# A minibinder against a Halorhabdus amino-acid N-acetyltransferase

An isoleucine on a surface loop marks the binding site on this amino-acid N-acetyltransferase from Halorhabdus. The site also takes in a helix and a second loop that carries a tyrosine and two glutamates. The binder has 82 residues and faces the target with its first two helices.

Target sequence: MPVTIREATGEDVPSLEILRRQAIEDACSDVYDRERFADLVASPDDRLPSAIESDAATVLLAETTITPVSFAIVEDGTIEALYTSPEYQHEGHASALLEDVERLATDRGWSRLEAVAPSVAVGFFEAQGFTPRESARWHGLPGTALRKAIEA

Starting binder: MDERIRRLYNYIVRKFFKAVRDFNRGEITDEEFDKVLRVFFRDFDYLYELLENYDGSPFSPYPSFIPLLKELIELYLKRRNQ

The predicted pose of the binder on its target:
Amino acid sequence: MPVTIREATGEDVPSLEILRRQAIEDACSDVYDRERFADLVASPDDRLPSAIESDAATVLLAETTITPVSFAIVEDGTIEALYTSPEYQHEGHASALLEDVERLATDRGWSRLEAVAPSVAVGFFEAQGFTPRESARWHGLPGTALRKAIEA
Amino acid sequence: MDERIRRLYNYIVRKFFKAVRDFNRGEITDEEFDKVLRVFFRDFDYLYELLENYDGSPFSPYPSFIPLLKELIELYLKRRNQ
Repeated sequence: MPVTIREATGEDVPSLEILRRQAIEDACSDVYDRERFADLVASPDDRLPSAIESDAATVLLAETTITPVSFAIVEDGTIEALYTSPEYQHEGHASALLEDVERLATDRGWSRLEAVAPSVAVGFFEAQGFTPRESARWHGLPGTALRKAIEA
Repeated sequence: MDERIRRLYNYIVRKFFKAVRDFNRGEITDEEFDKVLRVFFRDFDYLYELLENYDGSPFSPYPSFIPLLKELIELYLKRRNQ
């Protein structure tokens, strides 16, 4: 099934909100404390609607003809979110999004990309050329801060 | 009814019927349709959870249709995997 990448609009919010919840539940439900994880999943505090409306943030999504499969939120060189549908994992969609994010970073003149990832995602970012820097908090949970230098 | 829940319901239902239509026209493959149906099963599961906490009319169509759609998806996918 062909997958295309585009910028999200307000019409995408319902689909991306569900995708985020499904991705977090699938990837993290057994890794973190259940009560704190439940708060994260149930939280209405997703930055998604505000990021779509912001001139400072860019929301990219990858989609089939039927449904979105992955999305990213990027602001000022920071990847604020990167999620992939559980049914579409390991098909390279997150990697393809990161390639587009890197092109965006070059176009915007950002010297680097930064992210904070939960433990389950650190290996993915390392494979994409990110370097772990220090311990950090991912939505109040243990995580890792990572960075990748961008050729300007 | 919460506007967020209404937006989710409308989105999921529209995309589900689009997928069924596209499949019936041969525009998506069996494998693609199976993946999309598993996505919709999770979507309906989440939507039902939200609606169970809804203090709405017992005649609301949302709760009565969602379990049926989930069951139909399960039956279809089981037959496909035999």

All structures and outcomes here are computed by a structural model, and none has been verified by measurement. Each mutant carries one or more swaps in the binder and is compared with the parent sequence, meaning the best design up to that point.

## K15W

Predicted binding strength for the K15W mutant is lower than for the parent sequence. Binder K15, in helix 1, only grazes target I66, and the much larger tryptophan gets no better hold on it. Binder Y11 also loses its contact with target P14. The ring seems to add bulk without burying useful surface, so the lysine stays.

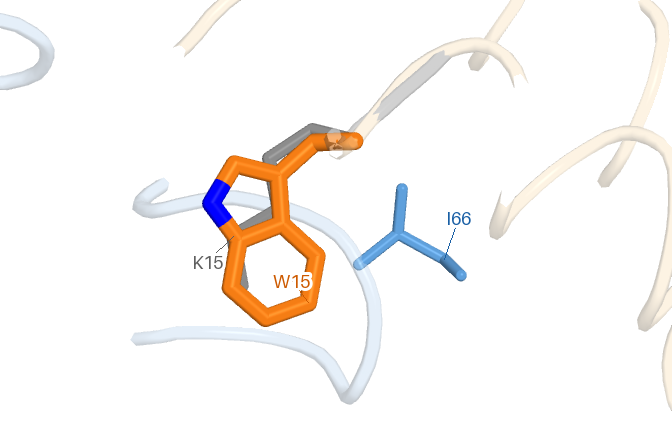
K15W beside target I66, with the old side chain in gray, the new one in orange and target residues in blue. In every panel, a dashed line is a polar contact in that particular model; the text counts only contacts that most of the models share.

## E32L and R38M

For E32L with R38M, computed binding to the target is far lower. Both positions lie in binder helix 2. In the parent sequence, E32 rests against target M1 and hydrogen-bonds to its backbone, while R38 forms a salt bridge with target E87. Leucine and methionine can make neither polar interaction, and the mutant cannot be placed reliably on the target. Either loss could be responsible.

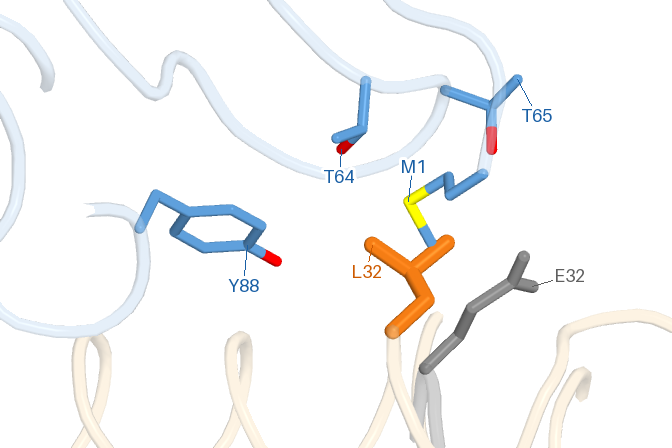
E32L laid onto the parent sequence's pose, with target M1, T64, T65 and Y88.

## L8Y

If L8Y is tested, it is expected to come out behind the parent sequence. Binder L8, in helix 1, lies against P14 and I18 of the target helix, a nonpolar patch well matched to leucine. With tyrosine, the binder's position becomes uncertain. A longer, rigid ring with a polar tip may be hard to accommodate there.

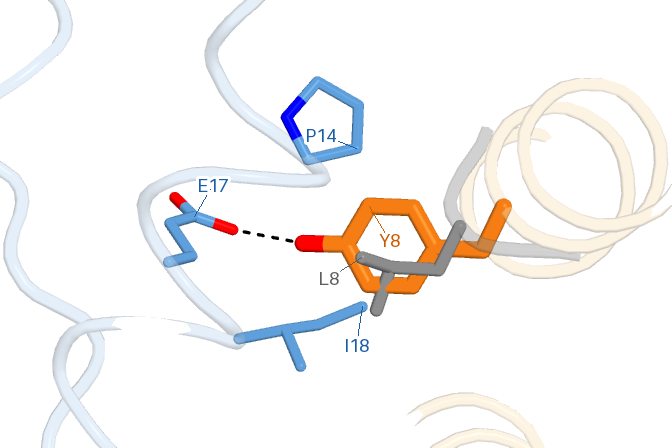
L8Y with target P14, E17 and I18.

## K15H and R42Q

With K15H and R42Q installed, the mutant is predicted to be a much inferior binder. Binder K15 has only its marginal contact with target I66, but R42, in helix 2, lies across target Q22 and P86 and pairs with E87. Glutamine is shorter and neutral, so it cannot keep that salt bridge. This is a plausible cause, although the histidine may contribute and the model gives no dependable complex to inspect.

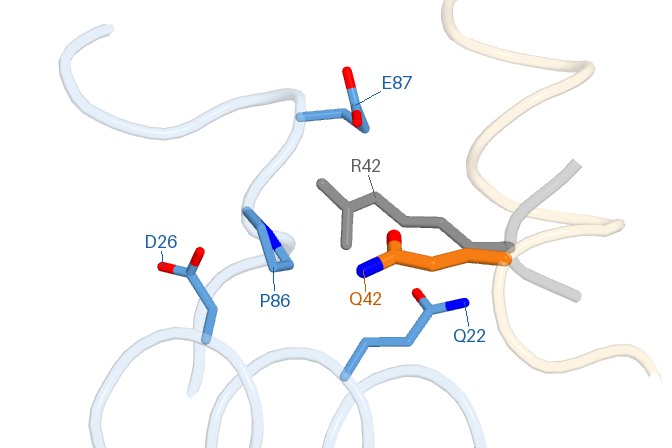
R42Q with target Q22, D26, P86 and E87.

## I12H and K35S

The predicted bottom line on I12H with K35S is much poorer binding. Binder I12, in helix 1, touches target I18. Binder K35, in helix 2, runs along target Y88 and forms a salt bridge with E91. Histidine brings polarity to a hydrophobic contact, and serine has neither the reach nor the charge of lysine. The mutant finds no clear binding position, and the two effects cannot be separated.

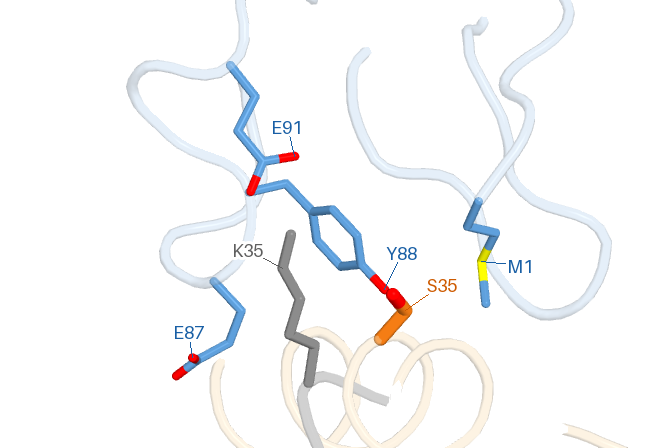
K35S laid onto the parent sequence's pose, with target M1, E87, Y88 and E91.

## I28R

Modelled binding strength for the I28R mutant is far lower than for the parent sequence. Binder I28 sits in the loop between helices 1 and 2, against target M1. With arginine there, the model no longer settles on a complex. A long, charged side chain probably suits this nonpolar contact poorly, and it may also disturb the binder's own loop.

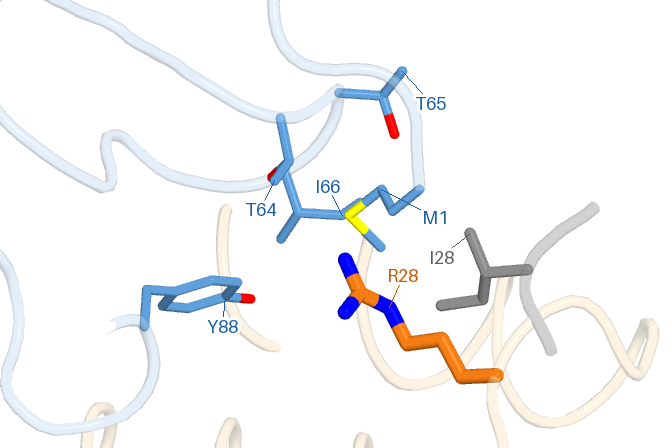
I28R laid onto the parent sequence's pose, with target M1, T64, T65, I66 and Y88.

## R4F

For R4F, predicted binding to the target is higher. Binder R4, near the start of helix 1, forms a salt bridge with target E17. Phenylalanine gives up the charge pairing but still touches E17, and it also reaches target P14 and P44. Prolines are good partners for an aromatic ring, and covering them is probably worth more than an exposed salt bridge. The gain comes even though binder Y11 loses target P14 and binder I12 loses target I18. R4F joins the parent sequence.

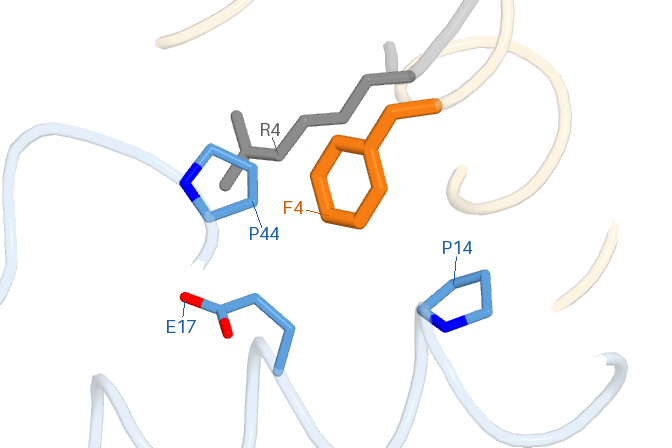
R4F with target P14, E17 and P44.

## L8W and R38Y

If L8W with R38Y is tested, it should, by the model's estimate, come out far behind the parent sequence. Tryptophan replaces the binder leucine that fits against target P14 and I18, and tyrosine removes a salt bridge to target E87. No trustworthy binding geometry emerges. The result agrees with L8Y in suggesting little room for a ring at position 8, but the lost charge could matter as much.

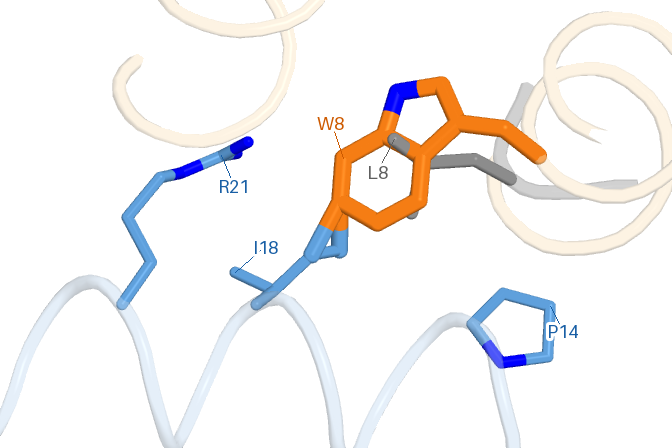
L8W with target P14, I18 and R21.

## K35R

With K35R installed, the mutant is expected to be a roughly equivalent binder. Like the lysine, the binder's arginine lies along target Y88 and pairs with E91. It also touches target E87, to no evident benefit. Either long, positive side chain appears to serve, and the parent sequence keeps its lysine.

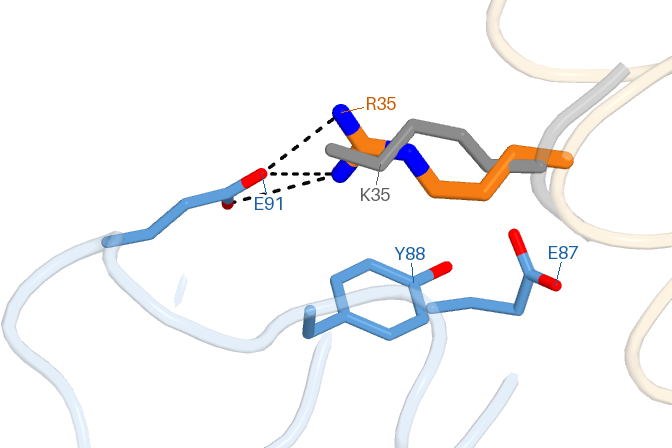
K35R with target E87, Y88 and E91.

## K18D

On K18D, the computed bottom line is poorer binding. Binder K18, in helix 1, leans on target I66, whereas aspartate makes no lasting contact with the target. The long hydrocarbon stem of lysine can cover a hydrophobic neighbor, and aspartate is probably too short and polar to do so. It also adds negative charge near an acidic target.

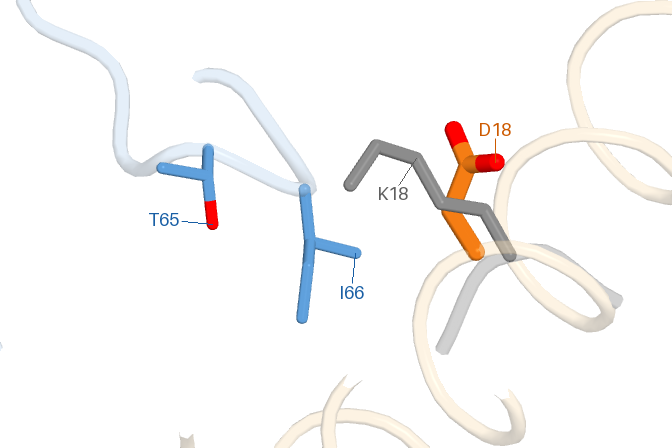
K18D with target T65 and I66.

## V36L

Binding strength for the V36L mutant is predicted to be higher than for the parent sequence. Binder V36, in helix 2, contacts target I66, and leucine keeps that contact with one more carbon. Nearby, binder E32 gains contact with target Y88, including a hydrogen bond, while binder F40 eases away from I66. Leucine may fill the space beside I66 better, and it is also more favorable in a helix than valine. V36L is carried forward alongside R4F.

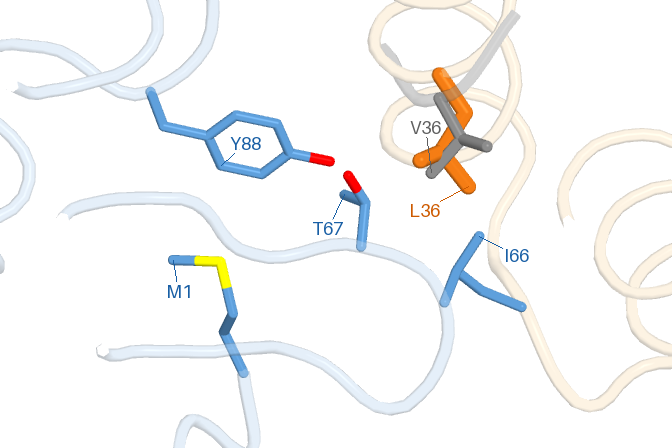
V36L with target M1, I66, T67 and Y88.

## I28W and V39Y

For I28W with V39Y, modelled binding to the target is far lower. In the current parent sequence, binder I28 touches target I66, and binder V39, in helix 2, sits against target E87. Both swaps put a large ring in place of a compact, branched side chain, and the mutant has no well-defined place on the target. Crowding is a reasonable guess, at either position or both.

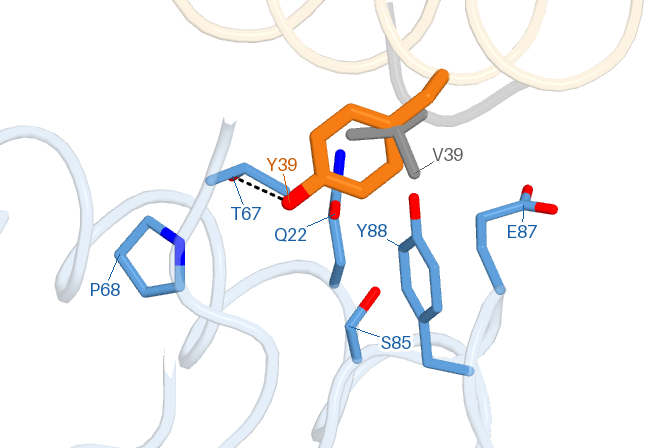
V39Y with target Q22, T67, P68, S85, E87 and Y88.

## R25E and F40L

If R25E with F40L is tested, it is expected to come out ahead of the parent sequence. Binder position 25, in helix 1, has no persistent target contact as either arginine or glutamate. Binder F40, in helix 2, only skims target I66, and leucine loses even that. Meanwhile I66 gains a contact with binder D22 and loses one with binder A19.

These contacts do not explain the improvement, and neither swap is tried alone. A small adjustment in how the binder's helices sit together is one possibility. Both swaps enter the parent sequence.

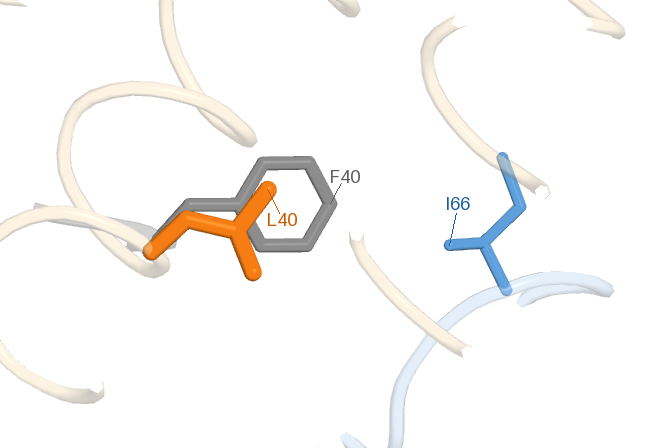
F40L with target I66.

## I28L and K35R

With I28L and K35R installed, the model predicts an inferior binder. Leucine at binder position 28 still touches target M1 and I66, and arginine at 35 still engages target Y88 and E91. Binder E32, however, leaves Y88 and hydrogen-bonds to the backbone of target M1 instead.

K35R alone makes little difference in an earlier parent sequence, so I28L is the likelier cause. The binder's loop may depend on isoleucine's particular shape as well as its hydrophobicity. Neither swap is kept.

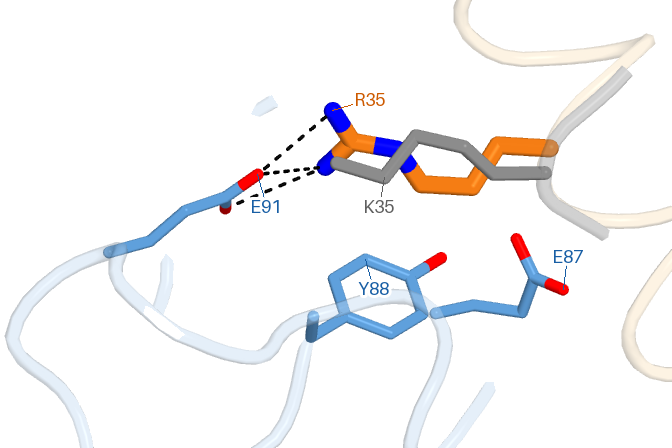
K35R with target E87, Y88 and E91.

## K15A

For K15A, the bottom line is a prediction of much poorer binding. In this parent sequence, binder K15 lies against target I66 and T67 and hydrogen-bonds to T67. Alanine retains only the I66 contact.

The effects also spread along the interface. Binder D22 and I28 lose target I66, binder F4 moves from target P44 toward V13, and binder R7 meets target E11. Binder E3 also ends up near E11, where the like charges would repel. The slender, polar-tipped lysine seems to help position helix 1, a job that tryptophan also appears to do less well. K15 stays.

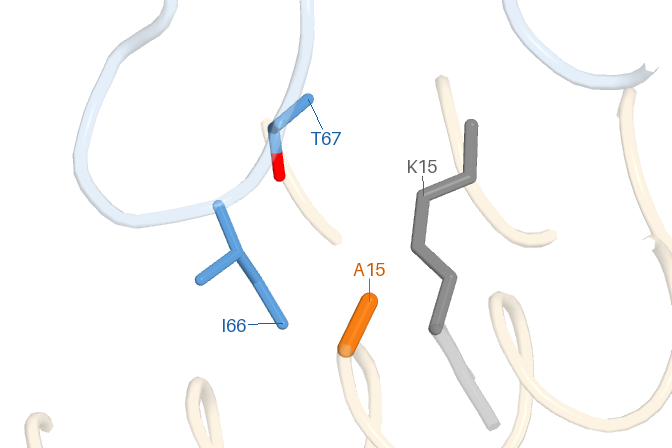
K15A with target I66 and T67.

## E32D and K35R

Computed binding strength for the mutant with E32D and K35R is about level with the parent sequence. The shorter aspartate at binder position 32 still touches target M1 but no longer reaches Y88. Arginine at 35 again preserves the contacts with target Y88 and E91.

The hydrogen bond from binder E32 to target Y88 therefore looks dispensable, unless the arginine compensates for it. That makes it a doubtful explanation for either the V36L or the I28L result. The parent sequence is unchanged.

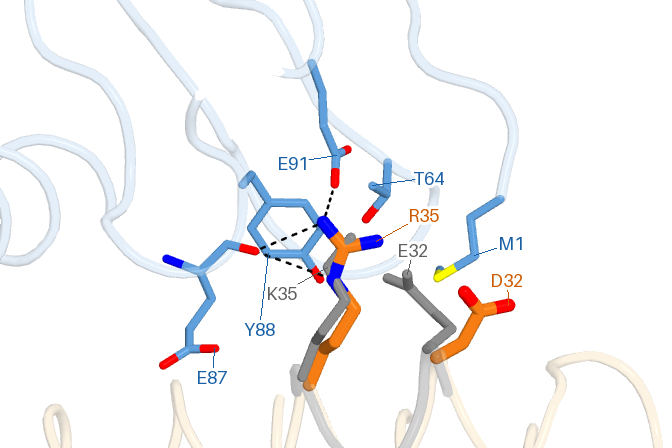
K35R and E32D with target M1, T64, E87, Y88 and E91.

## The resulting design

The best design carries R4F, R25E, V36L and F40L. It is predicted to bind far better than the starting binder, and the model is confident of its interface.

Final binder: MDEFIRRLYNYIVRKFFKAVRDFNEGEITDEEFDKLLRVLFRDFDYLYELLENYDGSPFSPYPSFIPLLKELIELYLKRRNQ

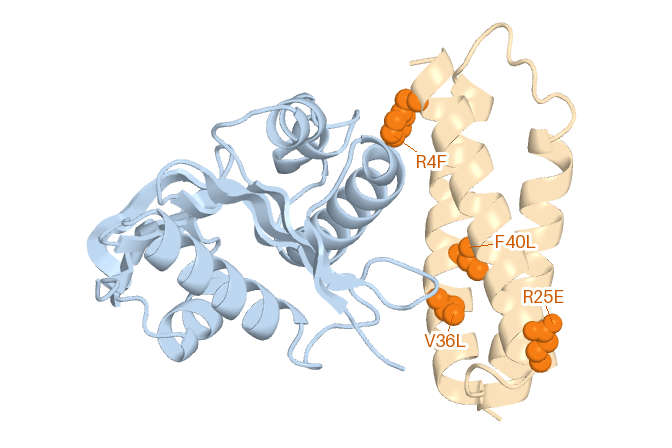
The whole final complex, with the target in pale blue, the binder in pale orange and the side chains that differ from the start as orange spheres.

## What this target wants from a binder

Around target I66 and T67, the predictions favor a close-fitting collar of slender and aliphatic side chains. Binder K15, K18, D22, I28 and L36 form it, with K15 adding a hydrogen bond to T67. Leucine is preferred to valine at 36 and isoleucine is the best option tried at 28, while both lysines are worth keeping. E25 with L40 is favored as a pair, for reasons that remain unclear.

Along the target helix, the predictions favor an aromatic ring at binder position 4, beside target E17 and P44, and leucine at 8, against target P14 and I18. Binder D43, Y46 and E49 engage target I18, R21 and Q22, but their importance is untested.

At the acidic loop, the favored designs have long, positive side chains: lysine or arginine at binder position 35 for target Y88 and E91, and arginines at 38 and 42 for target E87. Either acidic residue seems acceptable at 32. The evidence for these charges is less direct, since each is removed only together with another swap.

The predictions argue against rings at binder positions 8 and 15, charge at 28, and short side chains at 15 and 18. More tentatively, they disfavor bulk at 28 or 39 and the loss of positive charge opposite target E87 and E91.